# A nanobody against the acidic helix of a Kribbella DUF600 protein

The surface covered by the starting nanobody centred on a target helix with a hydrophobic patch at one end and a cluster of aspartates at the other. A short loop and strand lay alongside it.

Target, a DUF600 family protein from Kribbella: MSIPDQASLETIGLAMVKGVPEGWAKAVLTVSAVAATMETQLAVEMLDGSVEAGLSIDVEAQMACDDLRDAMYEEGKGTWYNAVFSVTPGDGIEAEFDYDNPPFDGGGTPDLLEDDQRAYPRDAVHLPSWHPSRSE

Starting nanobody: QVQLQESGGGLVQAGGSLRLSCAASGYTSRIYRMGWYRQAPGKEREFVAAIYFNGRTYYADSVKGRFTISRDNAKNTVYLQMNSLKPEDTAVYYCAARLPGSRGRDYWGQGTQVTVSS

The predicted pose of the binder on its target:
Amino acid sequence: MSIPDQASLETIGLAMVKGVPEGWAKAVLTVSAVAATMETQLAVEMLDGSVEAGLSIDVEAQMACDDLRDAMYEEGKGTWYNAVFSVTPGDGIEAEFDYDNPPFDGGGTPDLLEDDQRAYPRDAVHLPSWHPSRSE
Amino acid sequence: QVQLQESGGGLVQAGGSLRLSCAASGYTSRIYRMGWYRQAPGKEREFVAAIYFNGRTYYADSVKGRFTISRDNAKNTVYLQMNSLKPEDTAVYYCAARLPGSRGRDYWGQGTQVTVSS
Repeated sequence: MSIPDQASLETIGLAMVKGVPEGWAKAVLTVSAVAATMETQLAVEMLDGSVEAGLSIDVEAQMACDDLRDAMYEEGKGTWYNAVFSVTPGDGIEAEFDYDNPPFDGGGTPDLLEDDQRAYPRDAVHLPSWHPSRSE
Repeated sequence: QVQLQESGGGLVQAGGSLRLSCAASGYTSRIYRMGWYRQAPGKEREFVAAIYFNGRTYYADSVKGRFTISRDNAKNTVYLQMNSLKPEDTAVYYCAARLPGSRGRDYWGQGTQVTVSS
């Protein structure tokens, strides 16, 4: 697993907390991607236990997510399909990357997944069992 | 090596339109994304619009609703249709392309001047 670019993480982290109201406890950005198709969802958990979900990040941050996915490509190993970014007050950004589970909770079409394999090739040992490019 | 050639710049009155073109050549793999950036005198280069290989587009807030980016894959050309031009759109416009796995490196054209007179 490659090391995430710090500048991209800083851009994403700043966008996640931009305009967040007083009393927030945690911001969580979920990202699901294949090829150049990406879905992002921001949720902000408040200290009172409420959650503001379905929020979006600005365009430069969306492009930073795309660029981070590209930068984390490793020859033969591909890049991640899903990521979770978390920020809490007073802390830096934390990131978890998922190379093994389907993007979009399995809603990715075979064409998109095959386009991703052409752009970010994985050797057979790194290709998940559900992937349509798998020869079995 | 990817080579990018911009065209379509020029002088136009405020409220007018221009269409920029960027022709790409010299590549052997799919271009991951192509985009337009601009730089006005004394300012830093800023993002304008981008189009990804699957057709997804992004626009800077300052140009949303006025500019449209599009692609003609048969000609390996990306266009920027600029409508309702304002004097603050005056800049050198640069085309940029990114190949898959380039680790953040873009290829750049030489730029084309757009001047919007009031």

Numbering is sequential along each chain, rather than by an antibody scheme. Every structure and effect described here was computed, and none was confirmed by experiment.

At the outset, the binder's F47 and Y58 covered the target's M63, while its R33 and R98 formed salt bridges with the target's D67. CDR2 lay over the target's A35 to M38, and the CDR3 backbone reached its D70. Each step was compared with the baseline, the best design up to that point.

## The rim of the interface and CDR2

With Y59P in CDR2, the predicted interaction was essentially undisturbed. Tyrosine and proline alike only grazed the target's V59, suggesting that this side chain contributed little. Bonds to the target's D66 were redistributed among other binder residues, and the baseline stayed.

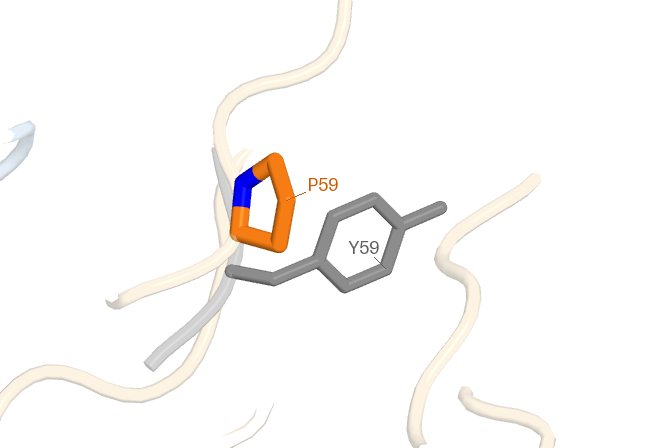
Y59P, with no target residue near enough to draw; close-ups show old side chains in gray, new ones in orange and target residues in blue. Only one of the repeated predictions is pictured each time, with dashes for its possible hydrogen bonds; the discussion ignores those that don't recur across predictions.

Following R103N in CDR3, the complex showed improved predicted binding. The arginine had only skimmed the target's D70, A71 and Y73, and the asparagine merely brushed its D5. The gain probably came from the binder resettling, which let its R30 pair with the target's D70 and brought its Y32 and R33 against D67. This became the baseline.

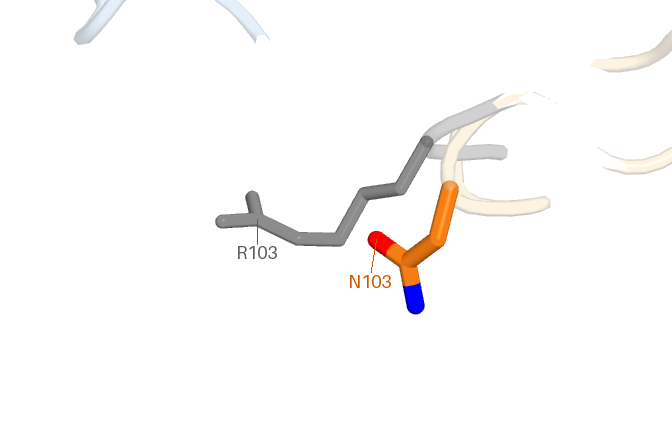
R103N, with the old binder laid onto the new pose and no target residue near enough to draw.

As for A50Y, N54Y, Y58R and Y59F together in CDR2, the binder was predicted to hold far more loosely, and they were dropped. It could no longer be placed reliably, so new contacts could not be read. The binder's N54 had hydrogen-bonded to the target's A35 backbone and Y120, and its Y58 had lain along the helix from V59 to D66. Losing either, or crowding the target's M63 with a tyrosine at 50, could have been responsible.

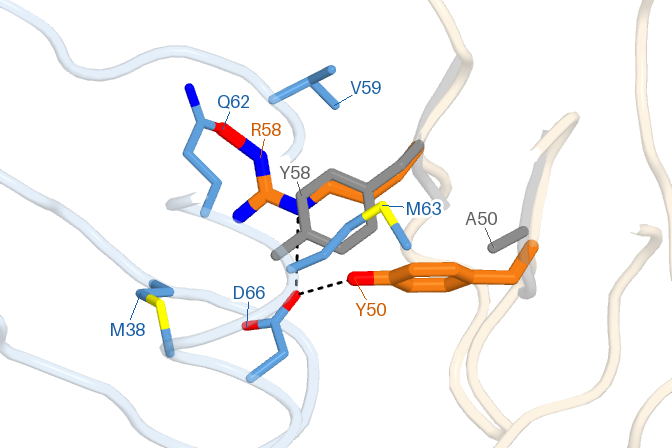
Y58R and A50Y, with the target's M38, V59, Q62, M63 and D66.

## CDR1, CDR3 and the aspartate cluster

With Y32R in CDR1 and P100I in CDR3 adopted, the target was predicted to be held more tightly. The tyrosine had rested against the target's D67 and D70, whereas the arginine formed salt bridges with D66, D67 and D70. The proline had hardly reached the target, but isoleucine met its A119 and Y120, and the binder repositioned. Charge pairing and nonpolar burial were both plausible contributors, and both changes were carried forward.

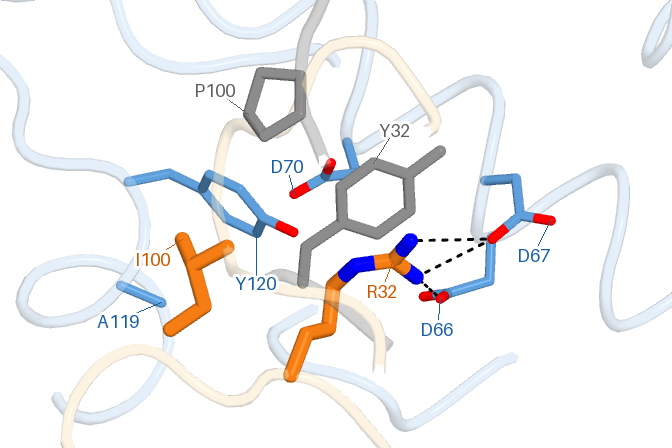
Y32R and P100I, with the target's D66, D67, D70, A119 and Y120.

For the G101R variant in CDR3, expected binding was on par with the baseline's. The backbone hydrogen bond to the target's D70 survived, while the new side chain lay against its Y73 and Y120 and bonded to the A119 backbone. These added contacts did not explain the flat result, and the change was not kept at this step.

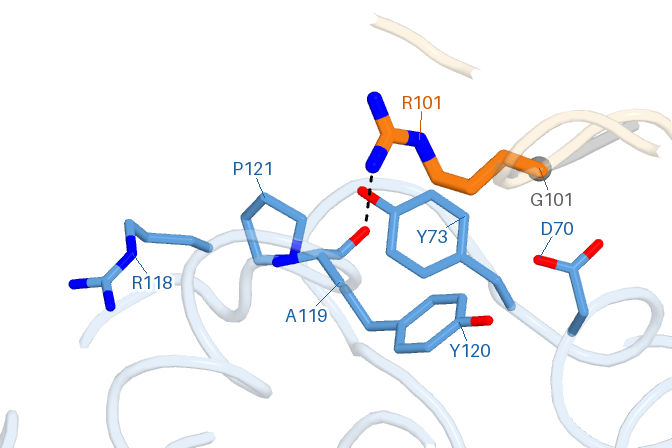
G101R, with the target's D70, Y73 and R118 to P121.

Due to R33M, F53I, R56Q and I100R, spread over all three CDRs, the predicted interaction was severely undermined. Methionine gave up R33's salt bridge with the target's D67, and isoleucine lost F53's contact with its A35 and A36, though Q56 now met A36. R100 exchanged the contact with the target's A119 and Y120 for a salt bridge to D70. The binder moved, and the new charge pair evidently did not offset the losses. The baseline stood.

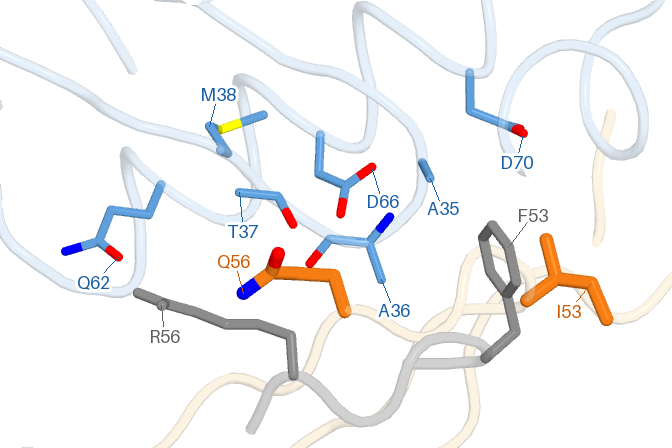
R56Q and F53I, with the target's A35 to M38, Q62, D66 and D70.

Following F53S and R56K in CDR2 with G101R and D106Y in CDR3, predicted binding improved greatly, giving a new baseline. R101 again lay against the target's Y73 and Y120, now bonding to the backbone of both R118 and A119. The binder's D106 had made no consistent contact, but Y106 rested on the target's D67 and hydrogen-bonded to it, also removing a negative charge from a loop facing an acidic surface.

S53 and K56 made only glancing contacts. The binder's R32 gave up its salt bridges to the target's D66 and D67 and took F53's former place against A35 and A36. Since G101R alone had been neutral, the gain presumably needed at least one of the other changes.

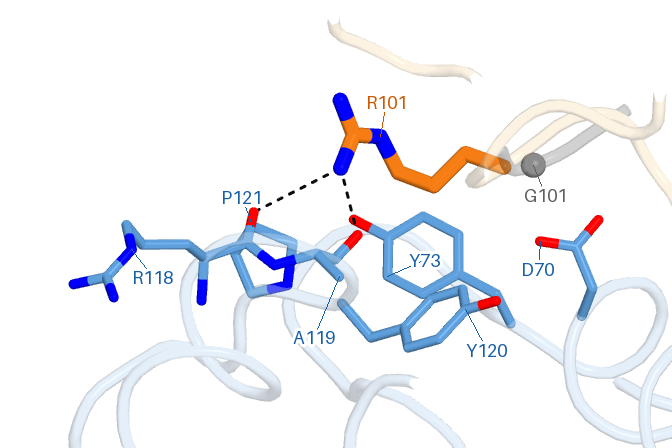
G101R, with the target's D70, Y73, R118, A119, Y120 and P121.

As for R33K in CDR1 with L99V, N103L and G104Y in CDR3, predicted binding was far looser, and none was kept. Lysine retained the salt bridge to the target's D67 but lost arginine's contacts with D66 and M63. V99 lost a marginal touch on the target's D70. The backbones at 103 and 104, by now both bonded to D70, let go as the binder shifted and Y104 met the target's D5. That turn may have depended on conformations that glycine and asparagine adopt readily.

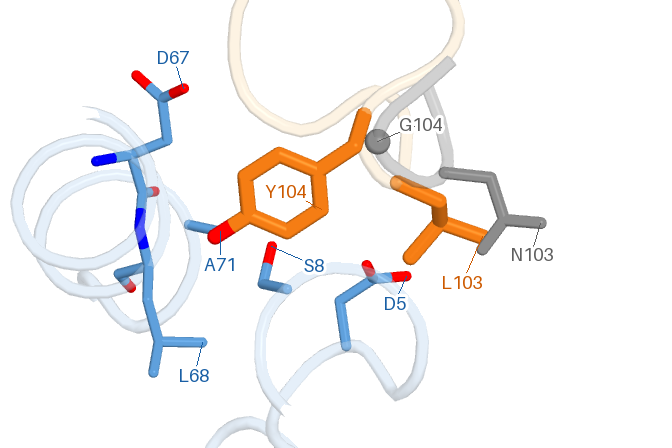
N103L and G104Y, with the old binder laid onto the new pose and the target's D5, S8, D67, L68 and A71.

## The middle of the helix and the CDR3 tip

With Y52F in CDR2 and R101G in CDR3, the target was predicted to be held far more weakly, and no dependable binding arrangement emerged. Phenylalanine lacked the hydroxyl that had bonded to the target's D66, and glycine had no side chain to reach its Y73 and Y120. Either loss could have mattered, and the baseline remained.

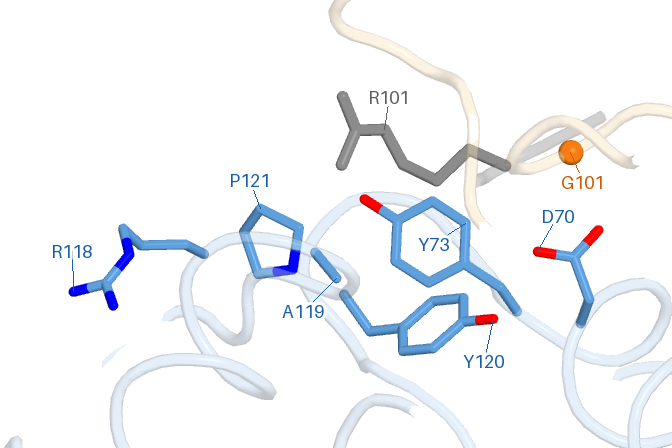
R101G, with the target's D70, Y73 and R118 to P121.

For the CDR3 variant carrying R98N and S102N, expected binding was weaker than the baseline's, so it was set aside. N98 scarcely reached the target's D67, where arginine had bridged D66 and D67. N102 kept the backbone bond to the target's D70 but lost serine's side-chain bond. The binder's R32 swung back to the aspartates, apparently without making up the deficit.

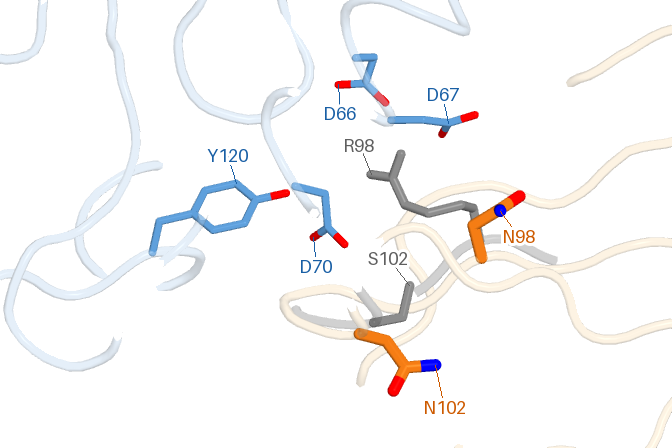
R98N and S102N, with the target's D66, D67, D70 and Y120.

Due to Y52R and Y58F in CDR2 with L99F and R101T in CDR3, the modelled interaction was badly undermined, and the baseline held. R52 formed a salt bridge with the target's D66 but left M63, F58 lost touch with Q62, and F99 remained peripheral. T101 lost all of arginine's hold on the target's D70, Y73 and R118 to Y120. Reduced coverage at both ends of the site was a likely cause.

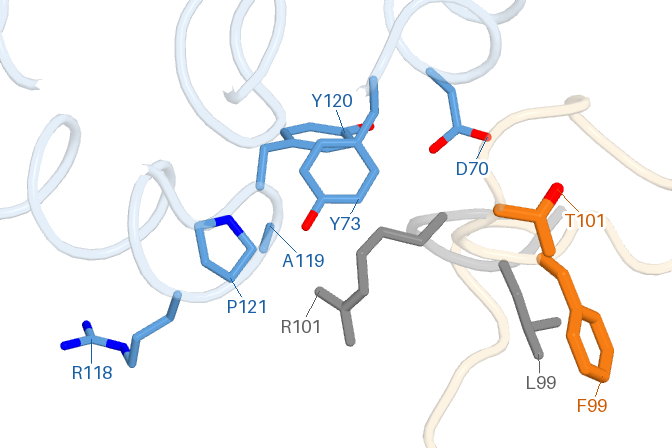
R101T and L99F, with the target's D70, Y73 and R118 to P121.

Following R33Q, Y58T, R98K and S102D, across the three CDRs, predicted binding was greatly impaired and the binder's position became uncertain. The set replaced both arginines bridging the target's D66 and D67, removed the ring over its V59 and M63, and put an acid where serine had bonded to D70. Each was a plausible liability, and all were discarded.

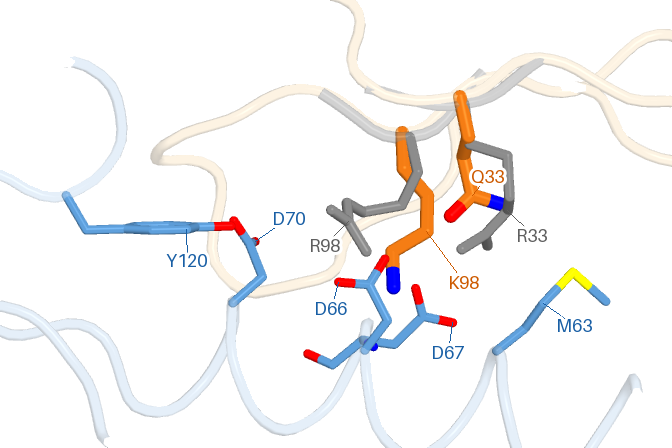
R98K and R33Q, with the variant laid onto the earlier pose and the target's M63, D66, D67, D70 and Y120.

## Around the target's A36 and D66

As for Y52K, N54E and Y58F in CDR2 with S102T in CDR3, the binder was predicted to hold far more loosely, leaving the baseline in place. Like arginine before it, K52 paired with the target's D66 but abandoned M63. E54 lost asparagine's bond to the target's A36 backbone, and T102 lost serine's bonds to D70. F58 kept the tyrosine's contacts, making it the least obvious culprit.

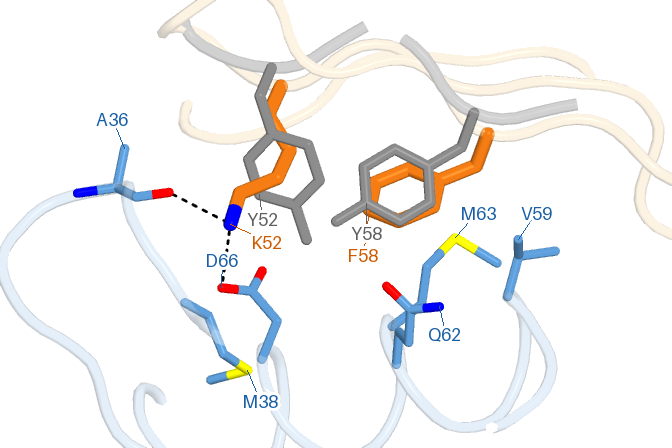
Y58F and Y52K, with the target's A36, M38, V59, Q62, M63 and D66.

With R32D in CDR1, the target was predicted to be held more weakly, and the change was declined. Arginine had lain against the target's A35 and A36 and bonded to the A35 backbone. Aspartate lost those contacts and sat near the target's D66, so repulsion probably added to the cost.

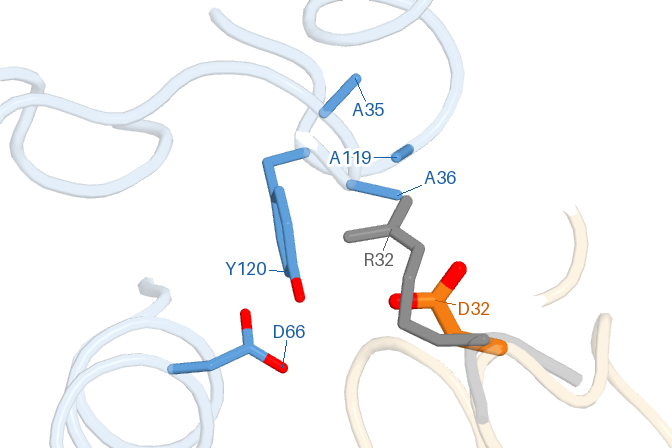
R32D, with the target's A35, A36, D66, A119 and Y120.

For the Y52H variant in CDR2, expected binding was weaker than the baseline's, which was retained. Histidine still hydrogen-bonded to the target's D66, but leaned on A36 instead of M63 and D66. Taken with the other variants here, this suggested that tyrosine's value lay in supplying a polar bond and helix coverage together.

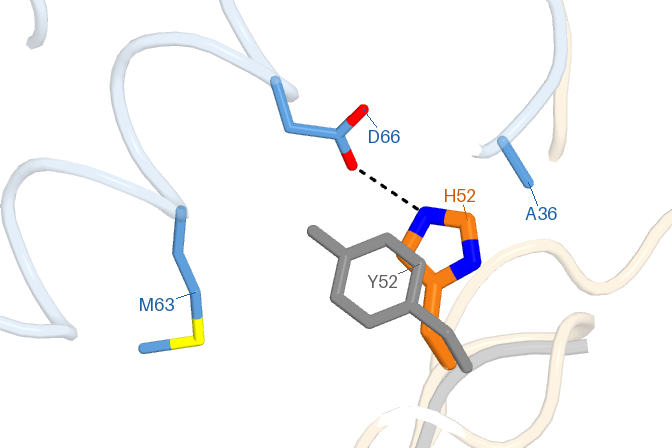
Y52H, with the target's A36, M63 and D66.

## The interface as a whole

The best design carried Y32R, F53S, R56K, P100I, G101R, R103N and D106Y. Its interface was modelled with confidence, and its predicted binding was far better than the starting nanobody's.

Final nanobody: QVQLQESGGGLVQAGGSLRLSCAASGYTSRIRRMGWYRQAPGKEREFVAAIYSNGKTYYADSVKGRFTISRDNAKNTVYLQMNSLKPEDTAVYYCAARLIRSNGRYYWGQGTQVTVSS

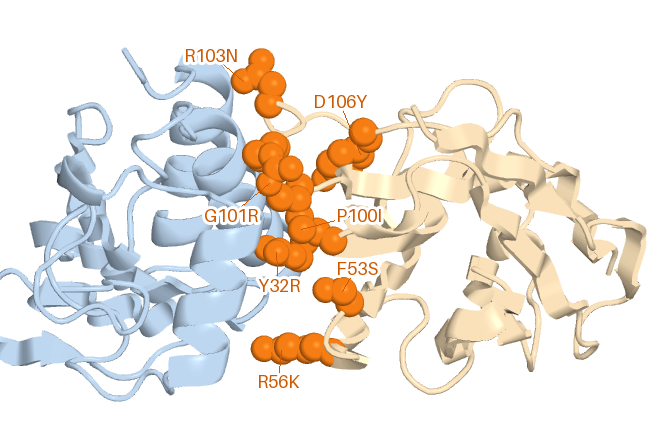
The final complex, with the target in pale blue, the binder in pale orange and side chains differing from the start as orange spheres.

The predictions favored a binder that met the target's D66 and D67 with arginines at 33 and 98, supported by Y106, and surrounded D70 with the backbone of residues 101 to 104 and the hydroxyl of S102. They favored aromatic cover for the target's M63 from F47, Y52 and Y58, with Y52 also bonding to D66. On the flanks, the binder's R32 and N54 held the target's A35–A36 loop, while the nonpolar I100 and long R101 reached the region around Y120.

Designs fared worse when they put an acid near the aspartates, replaced Y52 or the central arginines, or added bulk at positions 102 to 104. The evidence was most direct for positions 32 and 52, since the other preferences rested largely on contacts and on changes made in groups.